Client: The target is a SUF system NifU family Fe-S cluster assembly protein, or possibly one domain of it: MAAGPSPVEDELYREIILDHWRNPRRKGHLEPADVTVEGYNPLCGDEVLLTMRVREGSVEAIAFDGHGCSISRASASMMCEGVDGLSVADAADLVRRFKAMMLEGAGAEDLGDLEALQGVARIPLRIKCAVLPWNALLEGLERGEGTVTTEEGPLS

My starting design is an 89-residue helical minibinder: SWEERAAPRFRAARASFLELREYARREFGGDPRFVELIDQLVDVQVEMIDINLDYLDPGGEATEEEVKEYVEEKDQEFNRILLALQAHQ

In silico complex, binder last:
């Protein structure tokens, strides 16, 4: 019997990523925004612009824009869809669970479409693409208001 | 604006990939498969960067739909080359 991921599972994950790439959720700029975060990946030139409004401890609205690869933009689309309406605490927990899947090999339980990014984790250089919007989100949640720029580290 | 910062960031990444190609050709001539894979990786990445730069250029001809389709195809190829590099080492 074959072991490991099947070609069908890989194809399904690819189609989910492509759907978020082709039909991004929450793409745009919020105006007004409480927090604006610029994330940048120097390896490939990818960037994400994240804008959000945080009200009474919840992410009332969130949107992203940016330029670059399909992985970072699909990840941003999935992220914005998943955190919209969550409390700051629940959004931070989602960041933790997603990063555990990508960086530590944790399972994808209750991650929905984010499970599709699990296959990207086997390509270490592409993990930075997937995580870029989530680092921006975490920085924005910690700031609470204002504008901040994050930089992802160079290739190590 | 963040849009104004995007093009220089893409150009810097482009330059870094061209330097990677020159480094691989200079230092790894004894491993022609590695050099070939690096050449392919750089070609694909530069192509993806260049269509993004064309889209960002006010005088450029690329449409959003063309960029999305092109990047979609090239990103898959980039991934395959990265996996081949991992397997080669």
């Amino acid at each position: 019997m074959a072991a490991g991921p099947s070609p069908v599972e890989d194809e399904l994950y690819r189609e989910i990523i492509l759907d978020h790439w082709r039909n991004p959720r929450r793409k745009g700029h919020l105006e007004p925004a409480d927090v604006t975060v610029e994330g940048y990946n120097p390896l490939c030139g990818d960037e994400v612009l994240l804008t959000m409004r945080v009200r009474e401890g919840s992410v009332e609205a969130i949107a992203f824009d940016g330029h670059g690869c399909s992985i970072s933009r699909a990840s941003a689309s999935m992220m914005c869809e998943g955190v919209d309406g969550l409390s700051v605490a629940d959004a931070a927990d989602l960041v933790r669970r997603f990063k555990a899947m990508m960086l530590e090999g944790a399972g994808a339980e209750d991650l929905g479409d984010l499970e599709a990014l699990q296959g990207v984790a086997r390509i270490p250089l592409r993990i930075k693409c997937a995580v870029l919007p989530w680092n921006a989100l975490l920085e924005g949640l910690e700031r609470g208001e204002g504008t901040v720029t994050t930089e992802e580290g160079p290739l190590s | 604006s963040w849009e104004e910062r995007a093009a220089p960031r893409f150009r810097a990444a482009r330059a870094s990939f061209l330097e990677l190609r020159e480094y691989a050709r200079r230092e790894f001539g004894g491993d022609p498969r590695f050099v070939e894979l690096i050449d392919q990786l750089v070609d694909v990445q530069v192509e993806m960067i260049d269509i993004n730069l064309d889209y960002l250029d006010p005088g450029g001809e690329a449409t959003e739909e063309e960029v999305k389709e092109y990047v979609e195809e090239k990103d898959q190829e980039f991934n395959r080359i990265l996996l081949a590099l991992q397997a080669h080492q």

Where does it sit?

Consultant: Its first helix lies along the target's Glu38, Tyr40, Cys44, Glu47 and His67. Its third runs past the target's Leu18, Trp21, Arg22 and Ser70 to Ile123 and Arg126. All structures and binding outcomes here are computed estimates, and none has been measured. Each step is compared with the reference, meaning the best design so far.

Client: The first step is Arg5→Asn, Ala6→Ser and Asn79→Trp. Is that a poorer binder than the starting design?

Consultant: Yes, it is predicted to be poorer. Binder position 5 gives up its salt bridge to the target's Glu38. Trp79 reaches the target's Gly119 and Val120 but lacks Asn79's hydrogen bond to Arg126. The lost polar links may outweigh a new hydrogen bond from Ser6 to the target's Glu47.

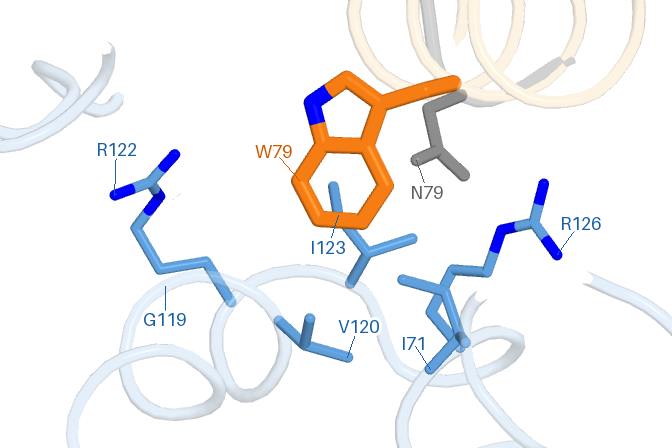
Asn79→Trp beside the target's Val120, Ile123 and Arg126, with the old side chain gray, the new one orange and target residues blue. Here and below, any dashes link polar atoms that lie close in one sampled model; the description keeps to bonds found in a majority of the models.

Client: Is Trp2→Tyr with Phe10→Val and Leu83→Gln worth pursuing?

Consultant: No, it binds worse in the predictions. Tyr2 covers less than tryptophan, letting go of the target's His29, Asp65 and His67. Val10 keeps the target's His67 but misses Gly45 and Gly68, and Gln83 leaves Ile123. All three shed nonpolar contact, a likely shared cause.

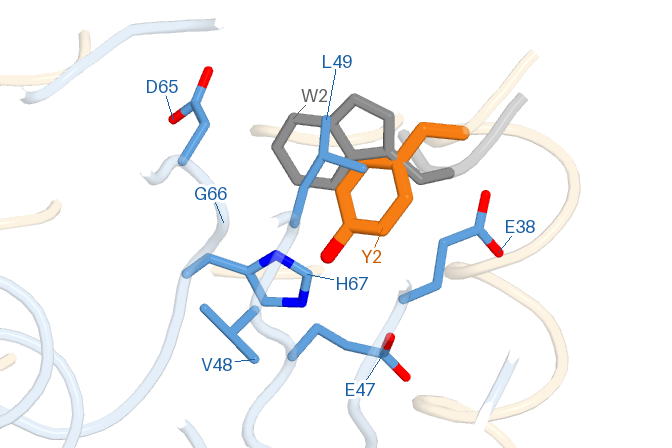
Trp2→Tyr near the target's Glu38, Leu49, Gly66 and His67.

Client: Are Phe10→Gln, Asp75→Ser and Leu83→Asn together predicted to strengthen binding?

Consultant: No, it appears far weaker, and the binder cannot be placed reliably. In the reference, Asp75 hydrogen-bonds to the side chain and backbone of the target's Ser70 and pairs with Arg126. Serine lacks that charge and reach, while the other mutations turn hydrophobic contacts polar. Any of these could matter.

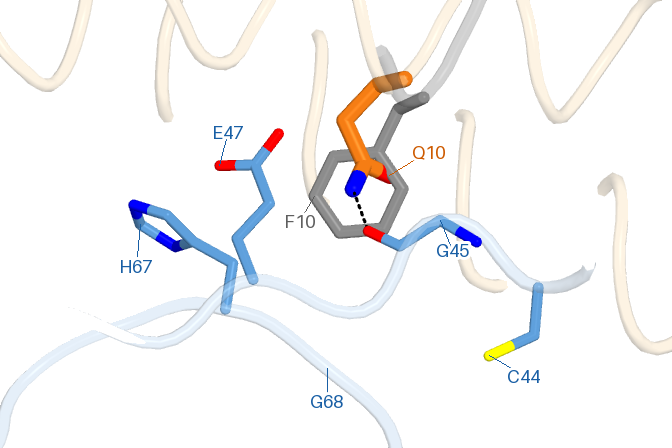
Phe10→Gln with the target's Cys44, Gly45, His67 and Gly68.

Client: How would you classify Ala13→Asn, Glu64→Thr and Lys68→Leu: enhancing, neutral or detrimental?

Consultant: Strongly detrimental to predicted affinity, with no dependable model of the complex. The binder's Ala13 normally rests against the target's Cys44, where asparagine may not fit. Lys68 lies on the target's Trp21 and hydrogen-bonds to Arg22's backbone, which a leucine side chain cannot do. Glu64 only grazes the target's Lys27.

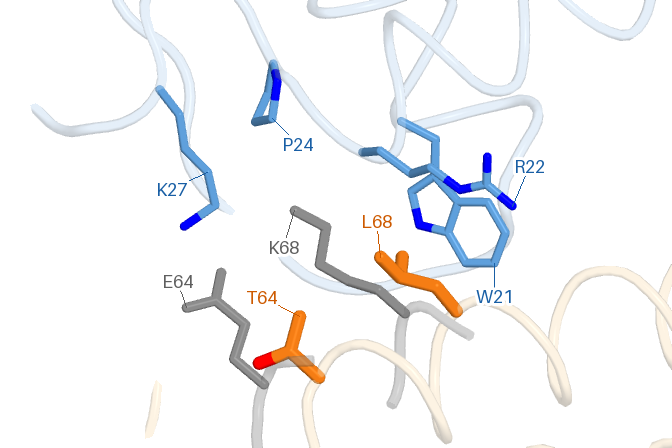
Lys68→Leu and Glu64→Thr near the target's Trp21, Arg22 and Lys27.

Client: True or false: Lys68→Glu with Leu82→Tyr would boost affinity.

Consultant: False; predicted affinity stays about level. Glu68 loses the backbone hydrogen bonds but still lies on the target's Trp21 and finds a salt bridge to Arg73. Tyr82 keeps the target's Ile123, trading Leu125 and Arg126 for Pro124. The exchanges seem to balance, and the starting design remains the reference.

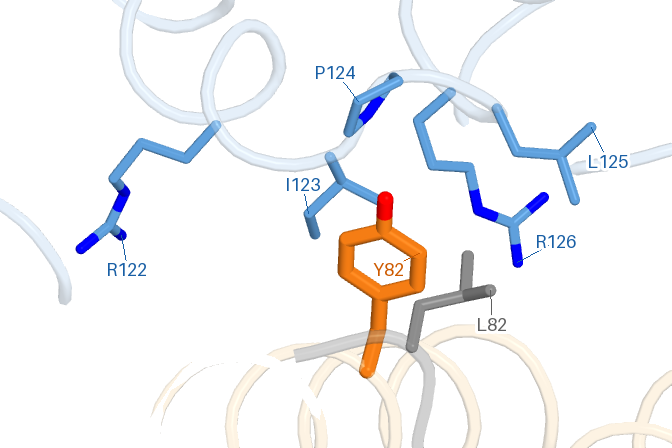
Leu82→Tyr beside the target's Ile123, Pro124, Leu125 and Arg126.

Client: Do Asn52→Gln, Glu72→Leu and Lys74→Arg make a poorer binder?

Consultant: No, a better one is predicted, and all three carry into the new reference. The longer Gln52, on the second helix, reaches a hydrogen bond with the backbone of the target's Gly68. Leu72 lies against the target's Leu18 and Trp21, a patch that plausibly prefers a hydrophobic partner. Glu72's salt bridge to the target's Arg22 passes to the binder's Glu69. Position 74 makes no lasting contact either way, and the credit cannot be divided.

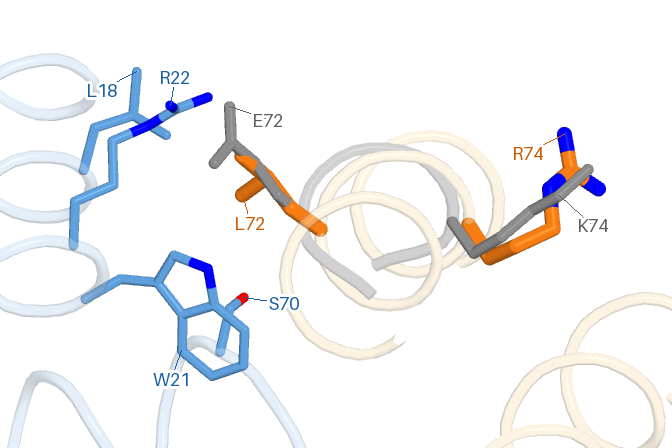
Glu72→Leu and Lys74→Arg with the target's Leu18, Trp21, Arg22 and Ser70.

Client: Is Glu64→Asp with Leu83→Phe worth pursuing?

Consultant: No, modelled binding is far worse. Asp64 loses a faint touch on the target's Lys27. Phe83 meets the target's Ile123 as leucine does, though the binder's Asn79 no longer does. These small shifts don't explain so large a drop.

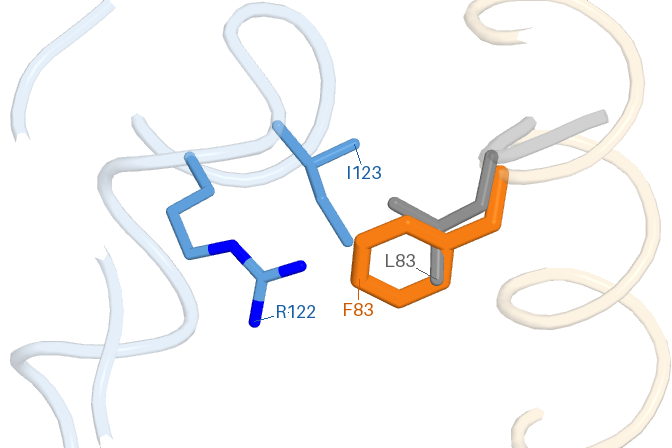
Leu83→Phe next to the target's Arg122 and Ile123.

Client: Is Ala6→Val alone predicted to bind more strongly?

Consultant: Yes, it appears stronger, and Val6 joins the reference. Alanine hardly reaches the target's Glu47 and His67, whereas valine settles against both, probably filling a small gap under the first helix. The binder's Gln45 also gains a hydrogen bond to the backbone of the target's Cys44.

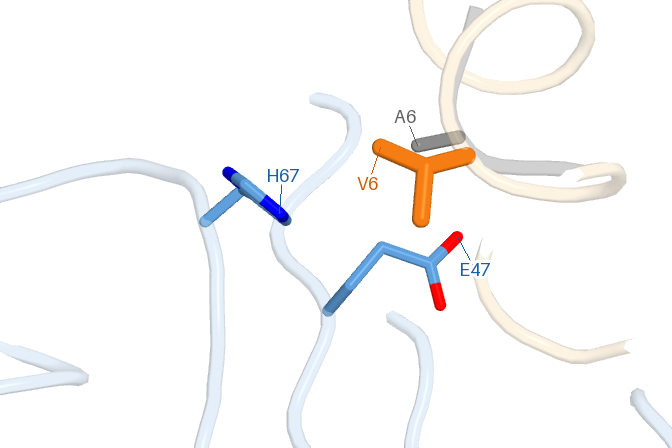
Ala6→Val with the target's Glu47 and His67.

Client: Enhancing, neutral or detrimental: Arg9→Met with Ala13→Ile?

Consultant: The prediction is heavily detrimental, and no trustworthy binding arrangement emerges. The reference's Arg9 lies on the target's Tyr40 and forms salt bridges with Glu38 and Glu47. Methionine offers length without charge, and the branched Ile13 may crowd the target's Cys44.

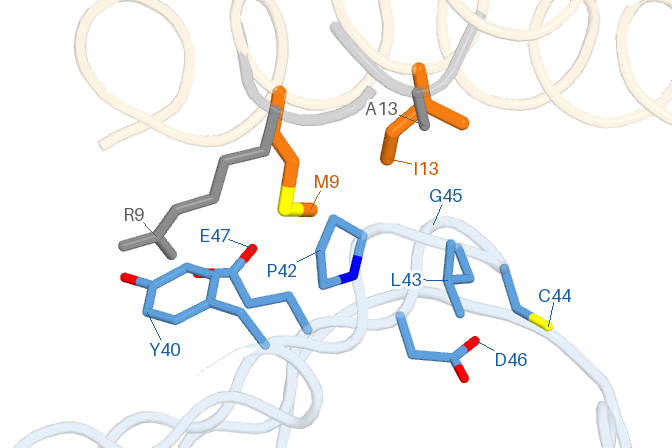
Arg9→Met and Ala13→Ile near the target's Tyr40, Cys44 and Glu47.

Client: True or false: Arg9→Tyr, Ala13→Tyr and Gln86→Glu would raise affinity.

Consultant: False; expected affinity falls sharply, and the binder's placement is again uncertain. Tyr9 cannot replace the salt bridges, and Tyr13 puts a ring where a methyl group sat. Gln86's hydrogen bond to the backbone of the target's Arg122 is also at risk. Every enlargement of Ala13 has fared badly, suggesting tight space, though always alongside other mutations.

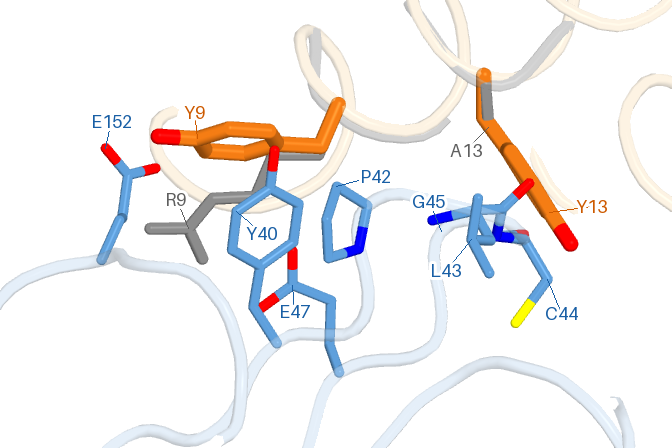
Arg9→Tyr and Ala13→Tyr, laid onto the earlier design's pose, near the target's Tyr40, Leu43, Cys44 and Glu47.

Client: Is the Phe10→Tyr, Leu72→Phe variant a poorer binder than the reference?

Consultant: No, it is modelled as a better binder and becomes the reference. Phe72 keeps the target's Leu18 and Trp21 and adds Arg14, Ile17 and Ser70, so the ring seems to fill that patch more fully. Tyr10 keeps the target's Gly45 and His67 and adds Cys44. The binder's Arg5 gains a salt bridge to the target's Glu47, while Trp2 loses contacts. Either ring could be behind the gain.

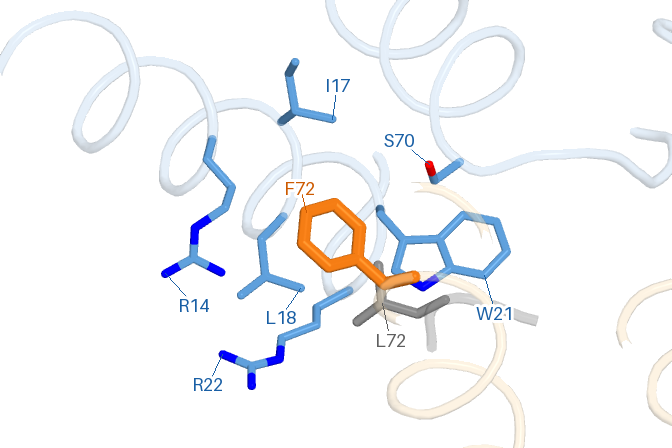
Leu72→Phe among the target's Arg14, Ile17, Leu18, Trp21 and Ser70.

Client: Are Lys68→Ala, Phe72→Leu and Glu77→Arg worth pursuing together?

Consultant: No, the variant is predicted to bind far worse. Leu72 holds only the target's Arg14 and Leu18, giving up Ile17, Trp21 and Ser70. Ala68 still touches the target's Trp21 but loses the hydrogen bonds there and to Arg22. Position 77 stays clear of the target, so weakening two neighbouring grips around Trp21 is the likelier cause.

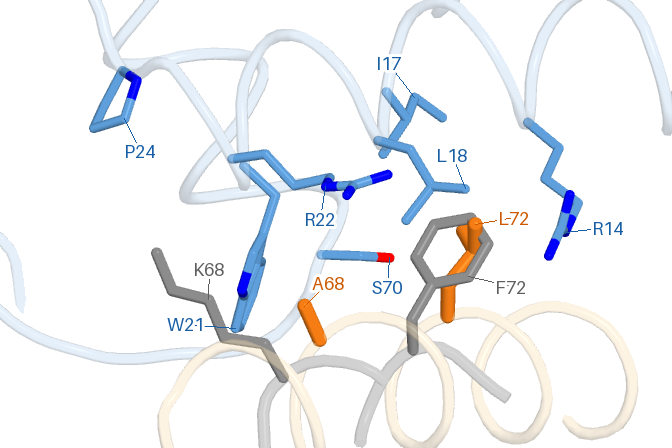
Phe72→Leu and Lys68→Ala with the target's Ile17, Leu18, Trp21 and Arg22.

Client: Is Lys68→Ala by itself predicted to bind more strongly?

Consultant: No, it appears weaker, though less drastically. Ala68 keeps contact with the target's Trp21, including a hydrogen bond from the binder's backbone, but lysine's side-chain bonds to the backbone of Trp21 and Arg22 disappear. Since glutamate was tolerated earlier, this position may need a long side chain that finds a polar partner, more than a positive charge.

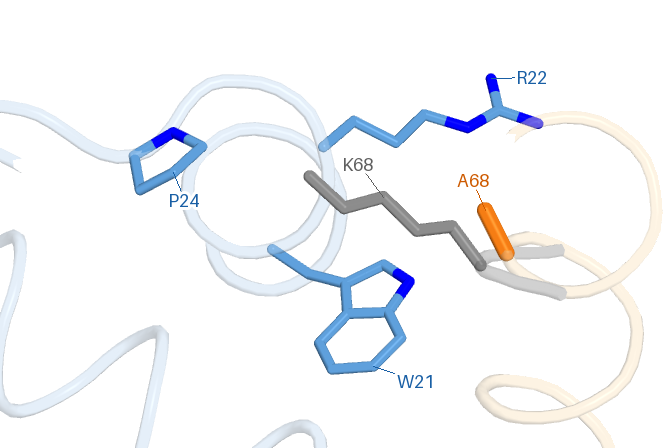
Lys68→Ala beside the target's Trp21, Arg22 and Pro24.

Client: How does Phe78→Leu classify: enhancing, neutral or detrimental?

Consultant: Neutral, as computed. Leu78 stays against the target's Arg126 and loses Leu125, so the ring's extra reach seems to add little. The reference keeps Phe78.

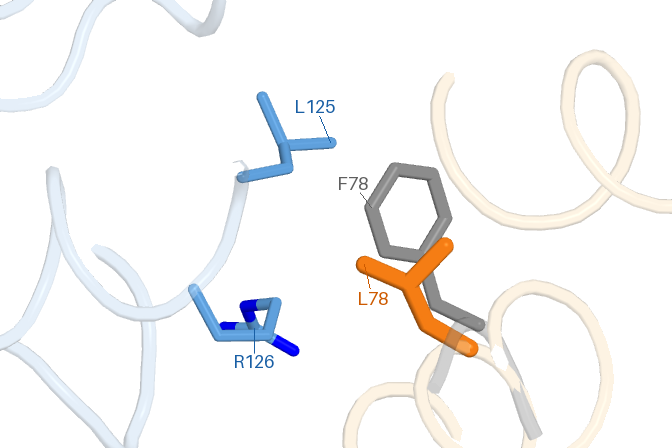
Phe78→Leu with the target's Leu125 and Arg126.

Client: True or false: Pro8→Ala, Ala15→Glu and Lys68→Ala would boost affinity.

Consultant: False; predicted affinity drops steeply. Ala68 again forfeits lysine's side-chain hydrogen bonds, but the loss exceeds that of Ala68 alone. Binder positions 8 and 15 don't engage the target, yet Arg5 loses the target's Glu47, Tyr10 loses Cys44 and Phe78 loses Leu125. The first helix may have shifted.

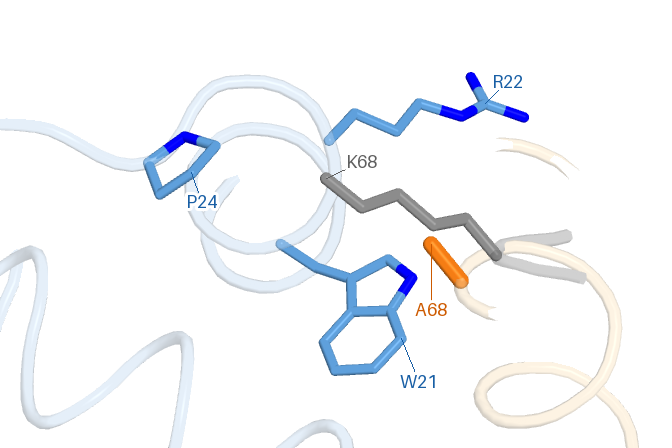
Lys68→Ala with the target's Trp21, Arg22 and Pro24.

Client: Is Ala15→Glu on its own a poorer binder?

Consultant: No, it is predicted to be equivalent, and the reference keeps Ala15. Neither side chain holds any contact with the target. That points to Pro8→Ala, or the combination, for the previous step's extra loss.

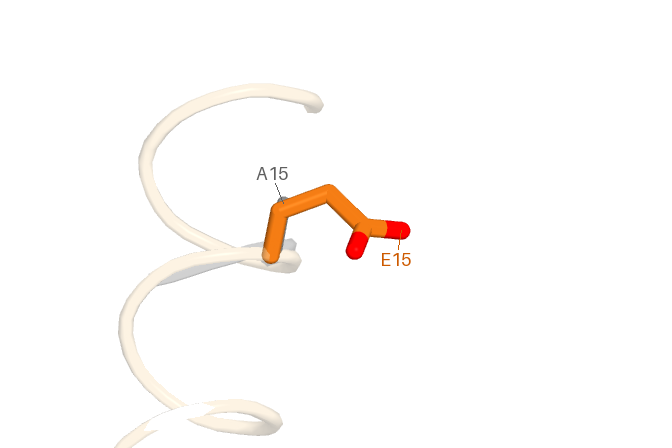
Ala15→Glu, with no target residue close enough to be drawn.

Client: Which design comes out best overall?

Consultant: The one carrying Ala6→Val, Phe10→Tyr, Asn52→Gln, Glu72→Phe and Lys74→Arg. It is predicted to bind far better than the starting design, with a confidently modelled interface.

Its sequence is: SWEERVAPRYRAARASFLELREYARREFGGDPRFVELIDQLVDVQVEMIDIQLDYLDPGGEATEEEVKEYVFERDQEFNRILLALQAHQ

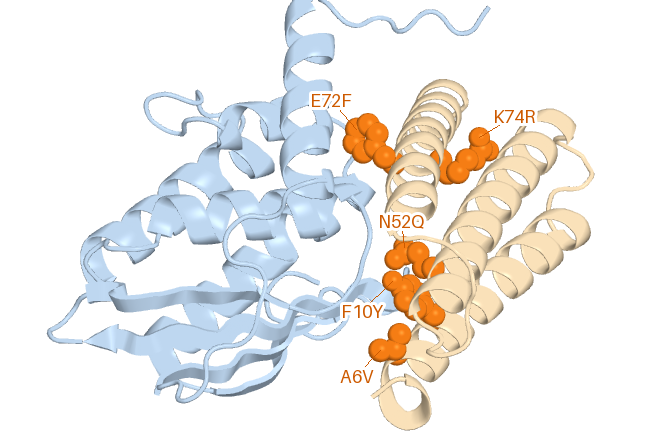
The whole final complex, with the target pale blue, the binder pale orange and side chains that differ from the start as orange spheres.

Client: So what does this target want from a binder?

Consultant: On the binder's first helix, the predictions favor arginines at 5 and 9 facing the target's Glu38 and Glu47, valine at 6 against His67, an aromatic ring at 10, and a small residue at 13 beside Cys44.

On the third helix, they favor a long polar side chain at 68 and phenylalanine at 72 around the target's Trp21, with Glu69 pairing with Arg22. The binder's Asp75 and Asn79 supply polar links to the target's Ser70 and Arg126. Hydrophobic residues at 78, 82 and 83 cover the target's stretch from Ile123 to Arg126, with some latitude at 78 and perhaps 82.

They argue against removing the charges at 5, 9 or 75, enlarging Ala13, shrinking the rings at 10 or 72, cutting Lys68 back to alanine, or replacing Leu83 or Pro8. Among the preferences and warnings, only Val6, the cost of Ala68 and the tolerance at 78 rest on single mutations; the rest are inferred from combined steps and modelled contacts.